Editing a nanobody against a YlxR domain-containing protein

The starting design is a nanobody that lays its CDR3 loop along a strand of a YlxR domain-containing protein from Bacillota, while CDR1 and CDR2 reach a neighboring helix.

Starting nanobody: QVQLVESGGGSVQAGGSLRLSCAASGSVSSIIFMAWFRQAPGKGREGVAVIGSKTYYADAVKGRFTISQDNAKNTLYLQMNSLKPEDTAMYYCAAVVTIRDRTVRLSPEEYNYWGQGTQVTVSS

Target: MKKRKIPMRKCVGCQEMMPKKSLLRVVITPDDETHIDTTGKKSGRGSYVCYDEECLNKAMKNKGLEKSLKAKINKEMYETIDYSIKRYNLLNKGNNEI

Folding the sequences together gives this model.
Amino acid sequence: MKKRKIPMRKCVGCQEMMPKKSLLRVVITPDDETHIDTTGKKSGRGSYVCYDEECLNKAMKNKGLEKSLKAKINKEMYETIDYSIKRYNLLNKGNNEI
Amino acid sequence: QVQLVESGGGSVQAGGSLRLSCAASGSVSSIIFMAWFRQAPGKGREGVAVIGSKTYYADAVKGRFTISQDNAKNTLYLQMNSLKPEDTAMYYCAAVVTIRDRTVRLSPEEYNYWGQGTQVTVSS
Repeated sequence: MKKRKIPMRKCVGCQEMMPKKSLLRVVITPDDETHIDTTGKKSGRGSYVCYDEECLNKAMKNKGLEKSLKAKINKEMYETIDYSIKRYNLLNKGNNEI
Repeated sequence: QVQLVESGGGSVQAGGSLRLSCAASGSVSSIIFMAWFRQAPGKGREGVAVIGSKTYYADAVKGRFTISQDNAKNTLYLQMNSLKPEDTAMYYCAAVVTIRDRTVRLSPEEYNYWGQGTQVTVSS
């Protein structure tokens, strides 16, 4: 039995509810700036995608991040998200799909 | 949080080589980009090289310095070849964990975490 609830968020790529800590966060701050926030602590409205290249591809095709944040996400930001996903998976080898 | 510790600095004759290392610890999965900066006496901190989705070098070091990383060991490297007296500086490792669109990657203001530095001295 767990002593505390695990925060869950929806991935805008695959639409599945996932533990918040397993997701990459993109946040829009009160100043209308879009940030990649790998800590989860940046103030603002967040949108989430799995650390999975397929989920990122789905989110890009359906504009899930833009719709959720009501903001434009440029190509360089998407390249940085992709890099972060690849790096995360390399560092956490045990996160293979079941 | 992230801790960064540089090593590999030292004194070398002009034309020589050094390899700097930066060991990252703590929340290392949160790191988006890593970079090397340097600060010569009486000058501001200036960007040397950045590794991330793309690699960037300052013009003064292009072709002589190579940035690399070993993600399995959470270690950033700077291979410095053909060293010149002008390369004499304190060298700092830096990491960013939040990044906005329009970030200037060689700007020190964009980096969240810094090491304490390692001295590189190049004599004539």

Residues are numbered sequentially along each chain, without an antibody numbering scheme. In CDR3, V97, I99 and D101 pair their backbones with target T38, I36 and T34, respectively, and R105 forms a salt bridge with target E76. In CDR1, I32 rests against target I36 and T38, and F33 against target T80 and Y83. All structures and binding effects described here are computed, and none has been tested by experiment.

What happens when the CDR1 edits I31F/I32T are made to the starting design? The candidate is expected to be a far weaker binder. Binder I31 originally hydrogen bonds through its backbone to target R87, while I32 meets target I36 and T38. The edited nanobody cannot be placed reliably, so its contacts are unknown. A smaller, polar threonine may suit that patch poorly, but the added phenylalanine could also be responsible. The starting design remains the current lead.

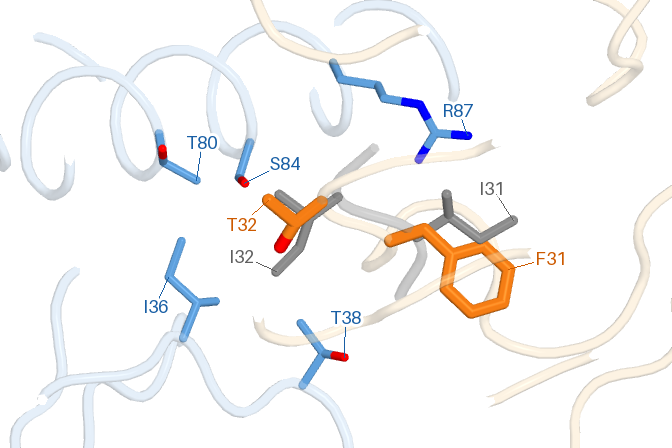
I31F/I32T is shown near target I36, T38 and R87, with old side chains in gray, new ones in orange and target residues in blue. In every panel, a dashed line is a polar contact in that particular model; the text counts only contacts that most of the models share.

How does R100Y in CDR3 compare? Predicted binding is about the same, and the edit is not kept. The arginine lies against target H35, and the tyrosine covers both H35 and E33. Nearby, binder T98 trades its contact with target D37 for a hydrogen bond to the target I36 backbone, and binder D101 reaches target M77. These rearrangements appear to balance out.

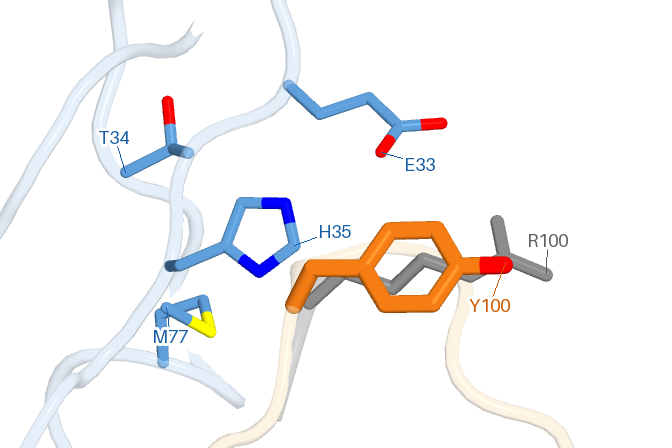
R100Y is shown beside target E33, T34, H35 and M77.

What does I32R/R105K do? The pair is computed to be highly unfavorable and is discarded. No dependable bound arrangement emerges. Lysine retains the positive charge that binder R105 offers target E76, though with less reach, whereas arginine at binder position 32 brings a charge toward hydrophobic target I36. The latter seems the harsher change, but the two effects are not separated.

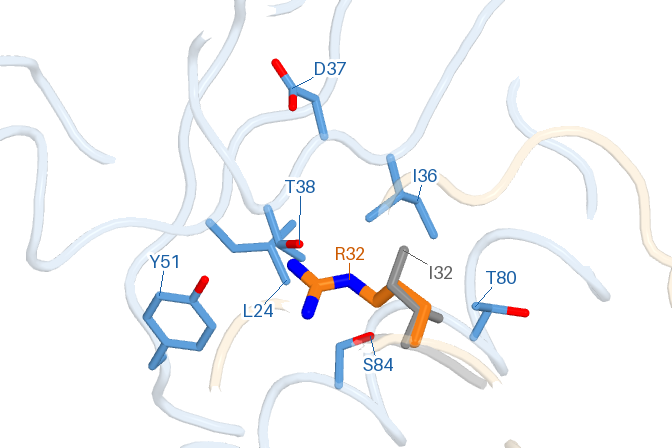
I32R is laid onto the earlier design's pose, among target L24, I36, T38, Y51 and T80.

Does a larger aromatic ring in CDR1, F33W, make a difference? The edit is computed to be roughly neutral, so the current lead stands. Phenylalanine touches target T80 and Y83, while tryptophan keeps only T80. This suggests that the ring's contact with target Y83 is dispensable.

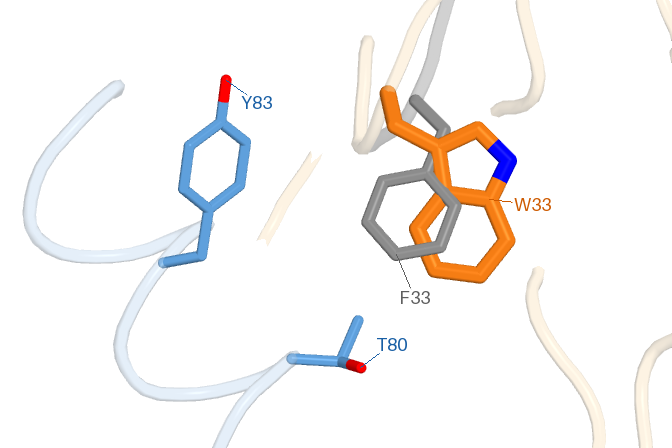
F33W appears next to target T80 and Y83.

What comes of adding a side chain in CDR2 with G52N? The candidate is expected to bind about as well as the current lead and is not adopted. Glycine only grazes target Y83, and asparagine settles against it. The added contact may be offset by the cost of shielding a polar amide from water.

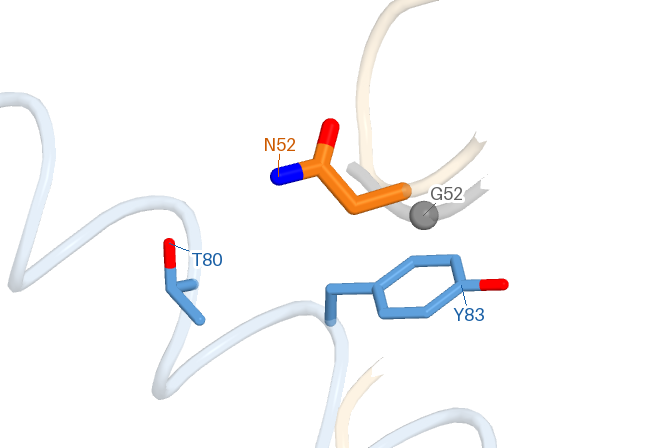
G52N is drawn with target T80 and Y83.

How does the nanobody fare with I31W/G52Y? It is expected to be a much weaker binder, and both edits are dropped. Binder I31 uses its backbone to reach target R87, and binder G52 sits at the edge of target Y83. With large rings at both sites, the model gives no trustworthy placement. Crowding or altered loop shapes are plausible causes, and either edit could be involved.

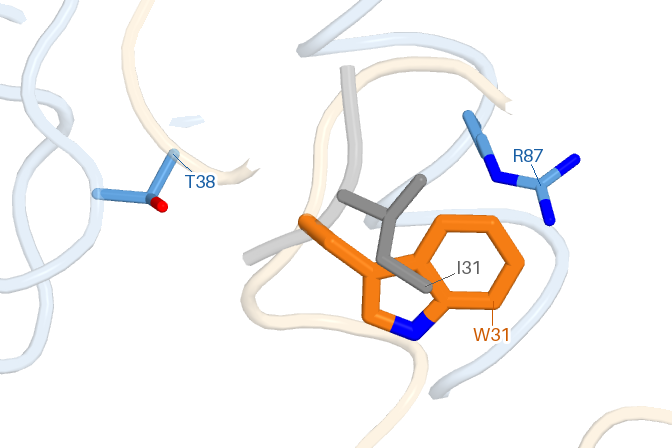
I31W is shown with target T38 and R87.

What is the effect of I32Y/D101E? This combination is computed to be very unfavorable, leaving the current lead in place. Its contacts are too uncertain to read. Tyrosine may be too bulky for the space binder I32 occupies beside target I36 and T38. Glutamate keeps the charge of binder D101, but its extra length might disturb the backbone pairing with target T34.

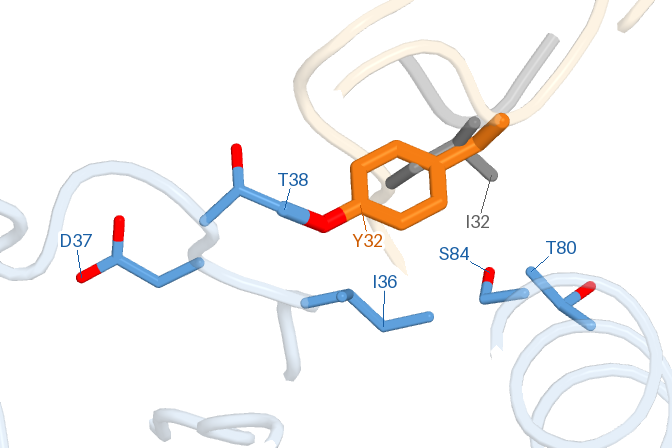
I32Y is drawn among target I36, D37, T38, T80 and S84.

What if the edits are G52Y/R105N? A far weaker binder is expected, with no clear position on the target, and the candidate is set aside. Asparagine cannot reproduce the salt bridge from binder R105 to target E76, and tyrosine adds bulk near target Y83. Both candidates containing G52Y do badly, which casts suspicion on it without isolating its effect.

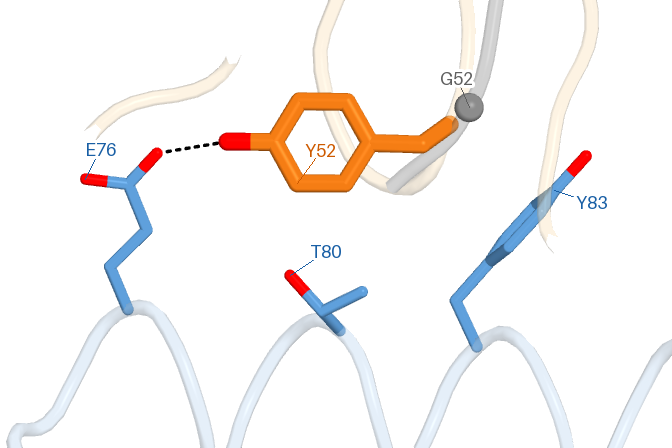
G52Y appears with target E76, T80 and Y83.

What follows from removing a CDR2 side chain with S53G? Computed binding is essentially unchanged, and serine stays. Binder S53 leans on target Y83, whereas glycine makes only a glancing contact. As with F33W and G52N, altering the packing around this target tyrosine seems to count for little.

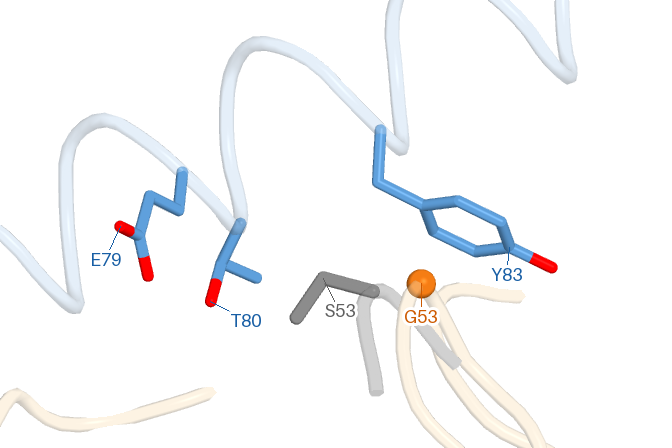
S53G is shown near target E79, T80 and Y83.

How does I32F/R105Q perform? It is computed to be strongly unfavorable and is not carried forward. The complex is too uncertain to show new contacts. Phenylalanine preserves hydrophobic character beside target I36 and T38, but a flat ring differs greatly from a branched isoleucine. Glutamine also removes the charge facing target E76, so shape, charge or both may explain the result.

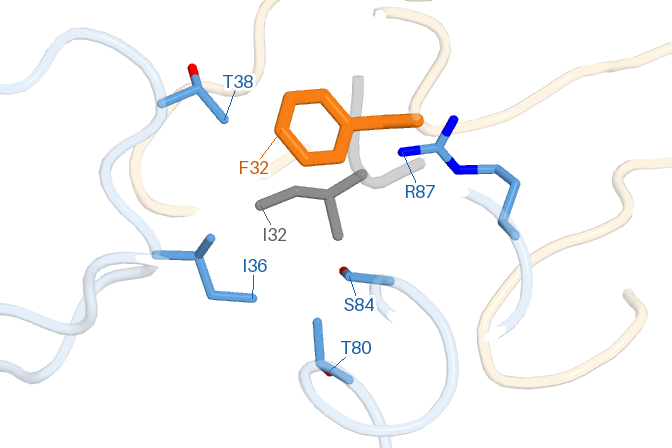
I32F is drawn among target I36, T38, T80, S84 and R87.

What does S30A/T98R bring? The candidate is expected to be a weaker binder, so neither edit is kept. Binder position 30 retains its backbone hydrogen bond to target T38. Arginine at binder position 98 keeps threonine's contact with target D37 and extends to K42, without forming a salt bridge. Placing a positive charge beside that lysine may be costly, though the alanine could contribute too.

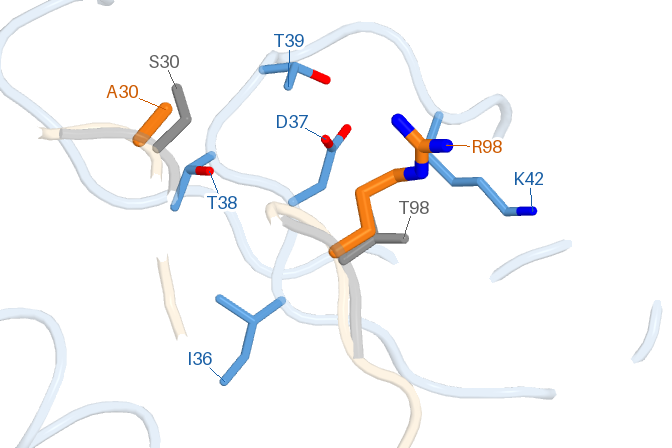
S30A/T98R is shown with target D37, T38, T39 and K42.

What about T98I alone? The edit is computed to be favorable, and this candidate becomes the current lead. Where threonine meets only target D37, isoleucine spreads across H35, D37, T39 and K42. Binder D101 also gains contact with target M77. The residues around the isoleucine are polar or charged, but their rings and carbon chains offer surface that an uncharged, branched side chain probably covers well.

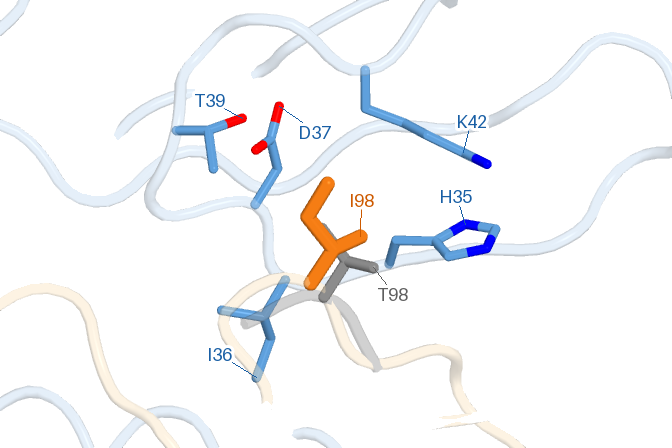
T98I is shown against target H35, I36, D37, T39 and K42.

With I98 in the binder, what does I32V do? It is expected to give a weaker binder, and I32 is retained. Isoleucine sits firmly against target I36 and T38, while valine only brushes those residues, along with target T80 and Y83. Because this edit comes alone and removes just one carbon, it is good evidence that the site depends on a close fit.

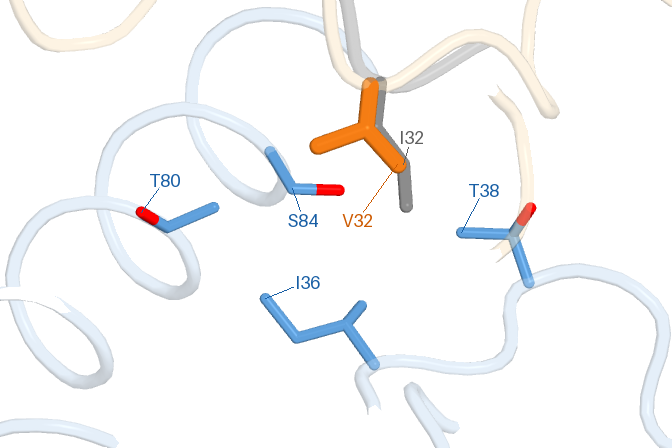
I32V appears among target I36, T38, T80 and S84.

How do the CDR1 leucines of S30L/F33L compare? Together they are computed to be favorable, and both join T98I in the current lead. Binder L30 keeps the backbone hydrogen bond to target T38 and adds packing against it. Binder L33 gives up phenylalanine's contacts with target T80 and Y83 and finds no lasting partner, while binder S29 gains target L91. Better coverage of target T38 is a plausible explanation, although neither edit can be credited separately.

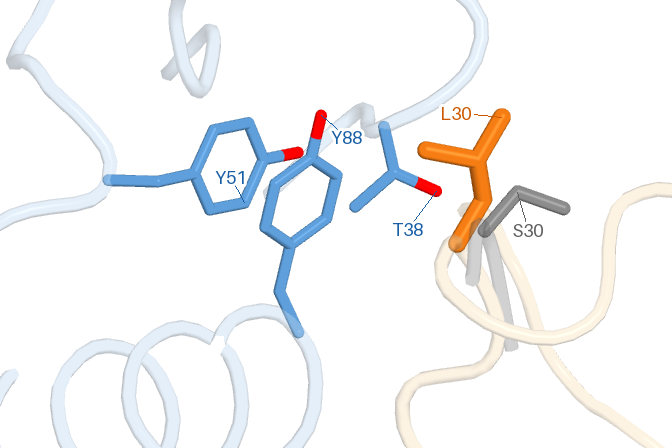
S30L is drawn with target T38, Y51 and Y88.

What results from Y56D/R100S? The candidate is expected to be a stronger binder and takes over as the current lead. Binder Y56 in CDR2 only skims target E76, and aspartate there has no consistent contact. Before the edit, binder R100 lies against target E33 and H35 and by now has a salt bridge to E33. Serine keeps both neighbors and replaces the bridge with a hydrogen bond.

Binder R102 meanwhile gains a salt bridge to target D31 and a hydrogen bond to its backbone. Binder D101 adds a hydrogen bond to the target T34 backbone, though binder I98 loses target K42. The smaller serine may let the loop settle along the strand, but a contribution from Y56D cannot be excluded.

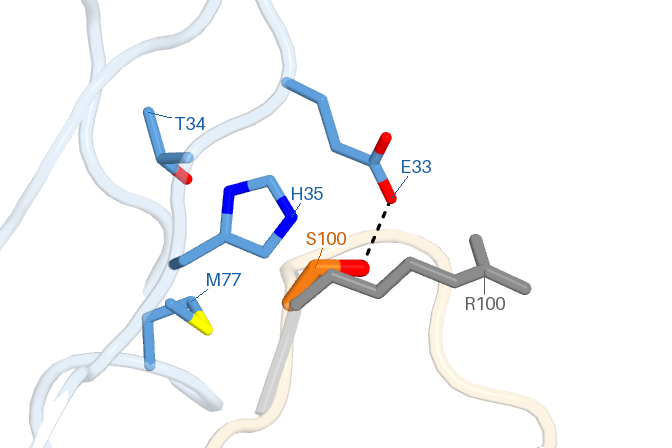
R100S is shown beside target E33, T34, H35 and M77.

Does removing a CDR1 hydroxyl with S29A matter? The computed effect is about neutral, and the current lead keeps its serine. Both side chains rest against target Y88 and L91, suggesting that the hydroxyl is unnecessary here. Elsewhere, binder I98 regains target K42, while binder framework residue N71 loses its packing against target R87.

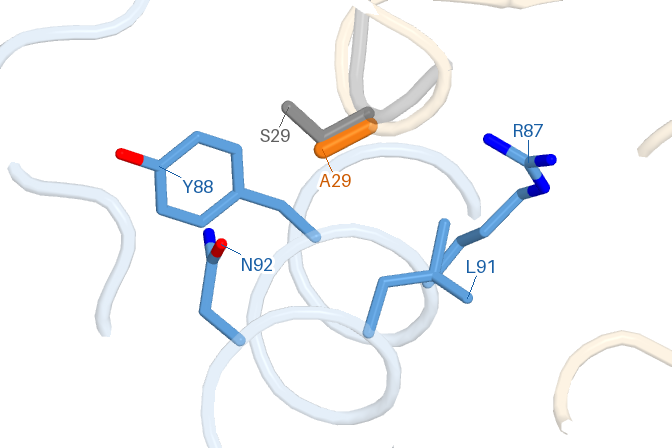
S29A appears near target R87, Y88, L91 and N92.

What happens with S29F/D101Y? A weaker binder is expected, and the edits are not kept. Binder F29 holds target Y88 but loses L91. Binder Y101 touches target N74 and M77 but forfeits aspartate's hydrogen bonds to target T34, including the backbone pairing. Binder N71, I98 and I99 also lose target L90, T39 and T80, respectively, although I98 recovers target K42. The lost hydrogen bonds may outweigh any relief from removing a negative charge near target E33, but the phenylalanine may share the cost.

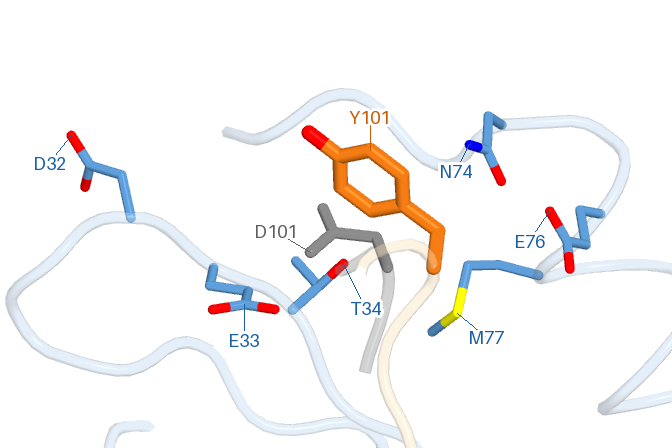
D101Y is drawn with target E33, T34, N74 and M77.

The best design overall carries S30L/F33L/Y56D/T98I/R100S. Its interface is modeled with confidence, and it is expected to be a far stronger binder than the starting nanobody.

Final nanobody: QVQLVESGGGSVQAGGSLRLSCAASGSVSLIILMAWFRQAPGKGREGVAVIGSKTDYADAVKGRFTISQDNAKNTLYLQMNSLKPEDTAMYYCAAVVIISDRTVRLSPEEYNYWGQGTQVTVSS

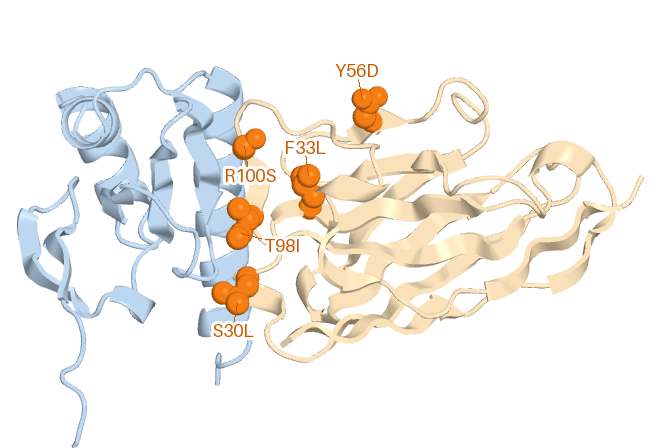
The whole final complex is shown with the target in pale blue, the binder in pale orange and side chains that differ from the start as orange spheres.

For this target, the predictions favor a CDR3 that follows the exposed strand, with binder V97, I99 and D101 pairing their backbones with target T38, I36 and T34. Between them, they favor a branched hydrophobic side chain at binder position 98. Binder position 100 accepts varied side chains, and serine there, together with D56, accompanies salt bridges from binder R102 to target D31 and E33. In CDR1, the preferred arrangement is isoleucine at 32, a small residue at 29, and leucines at 30 and 33 taken as a pair. Along the target helix, the modeled interface includes polar links from binder K54, Q69 and N71 to target E79, Y83 and R87, while modest packing changes around Y83 make little difference.

The predictions argue most consistently against replacing binder I32, although only valine is tested alone. They also disfavor combinations that put large rings at binder positions 29, 31, 52 or 101, place arginine at 98, or replace R105, with the caution that each of those edits appears only alongside another.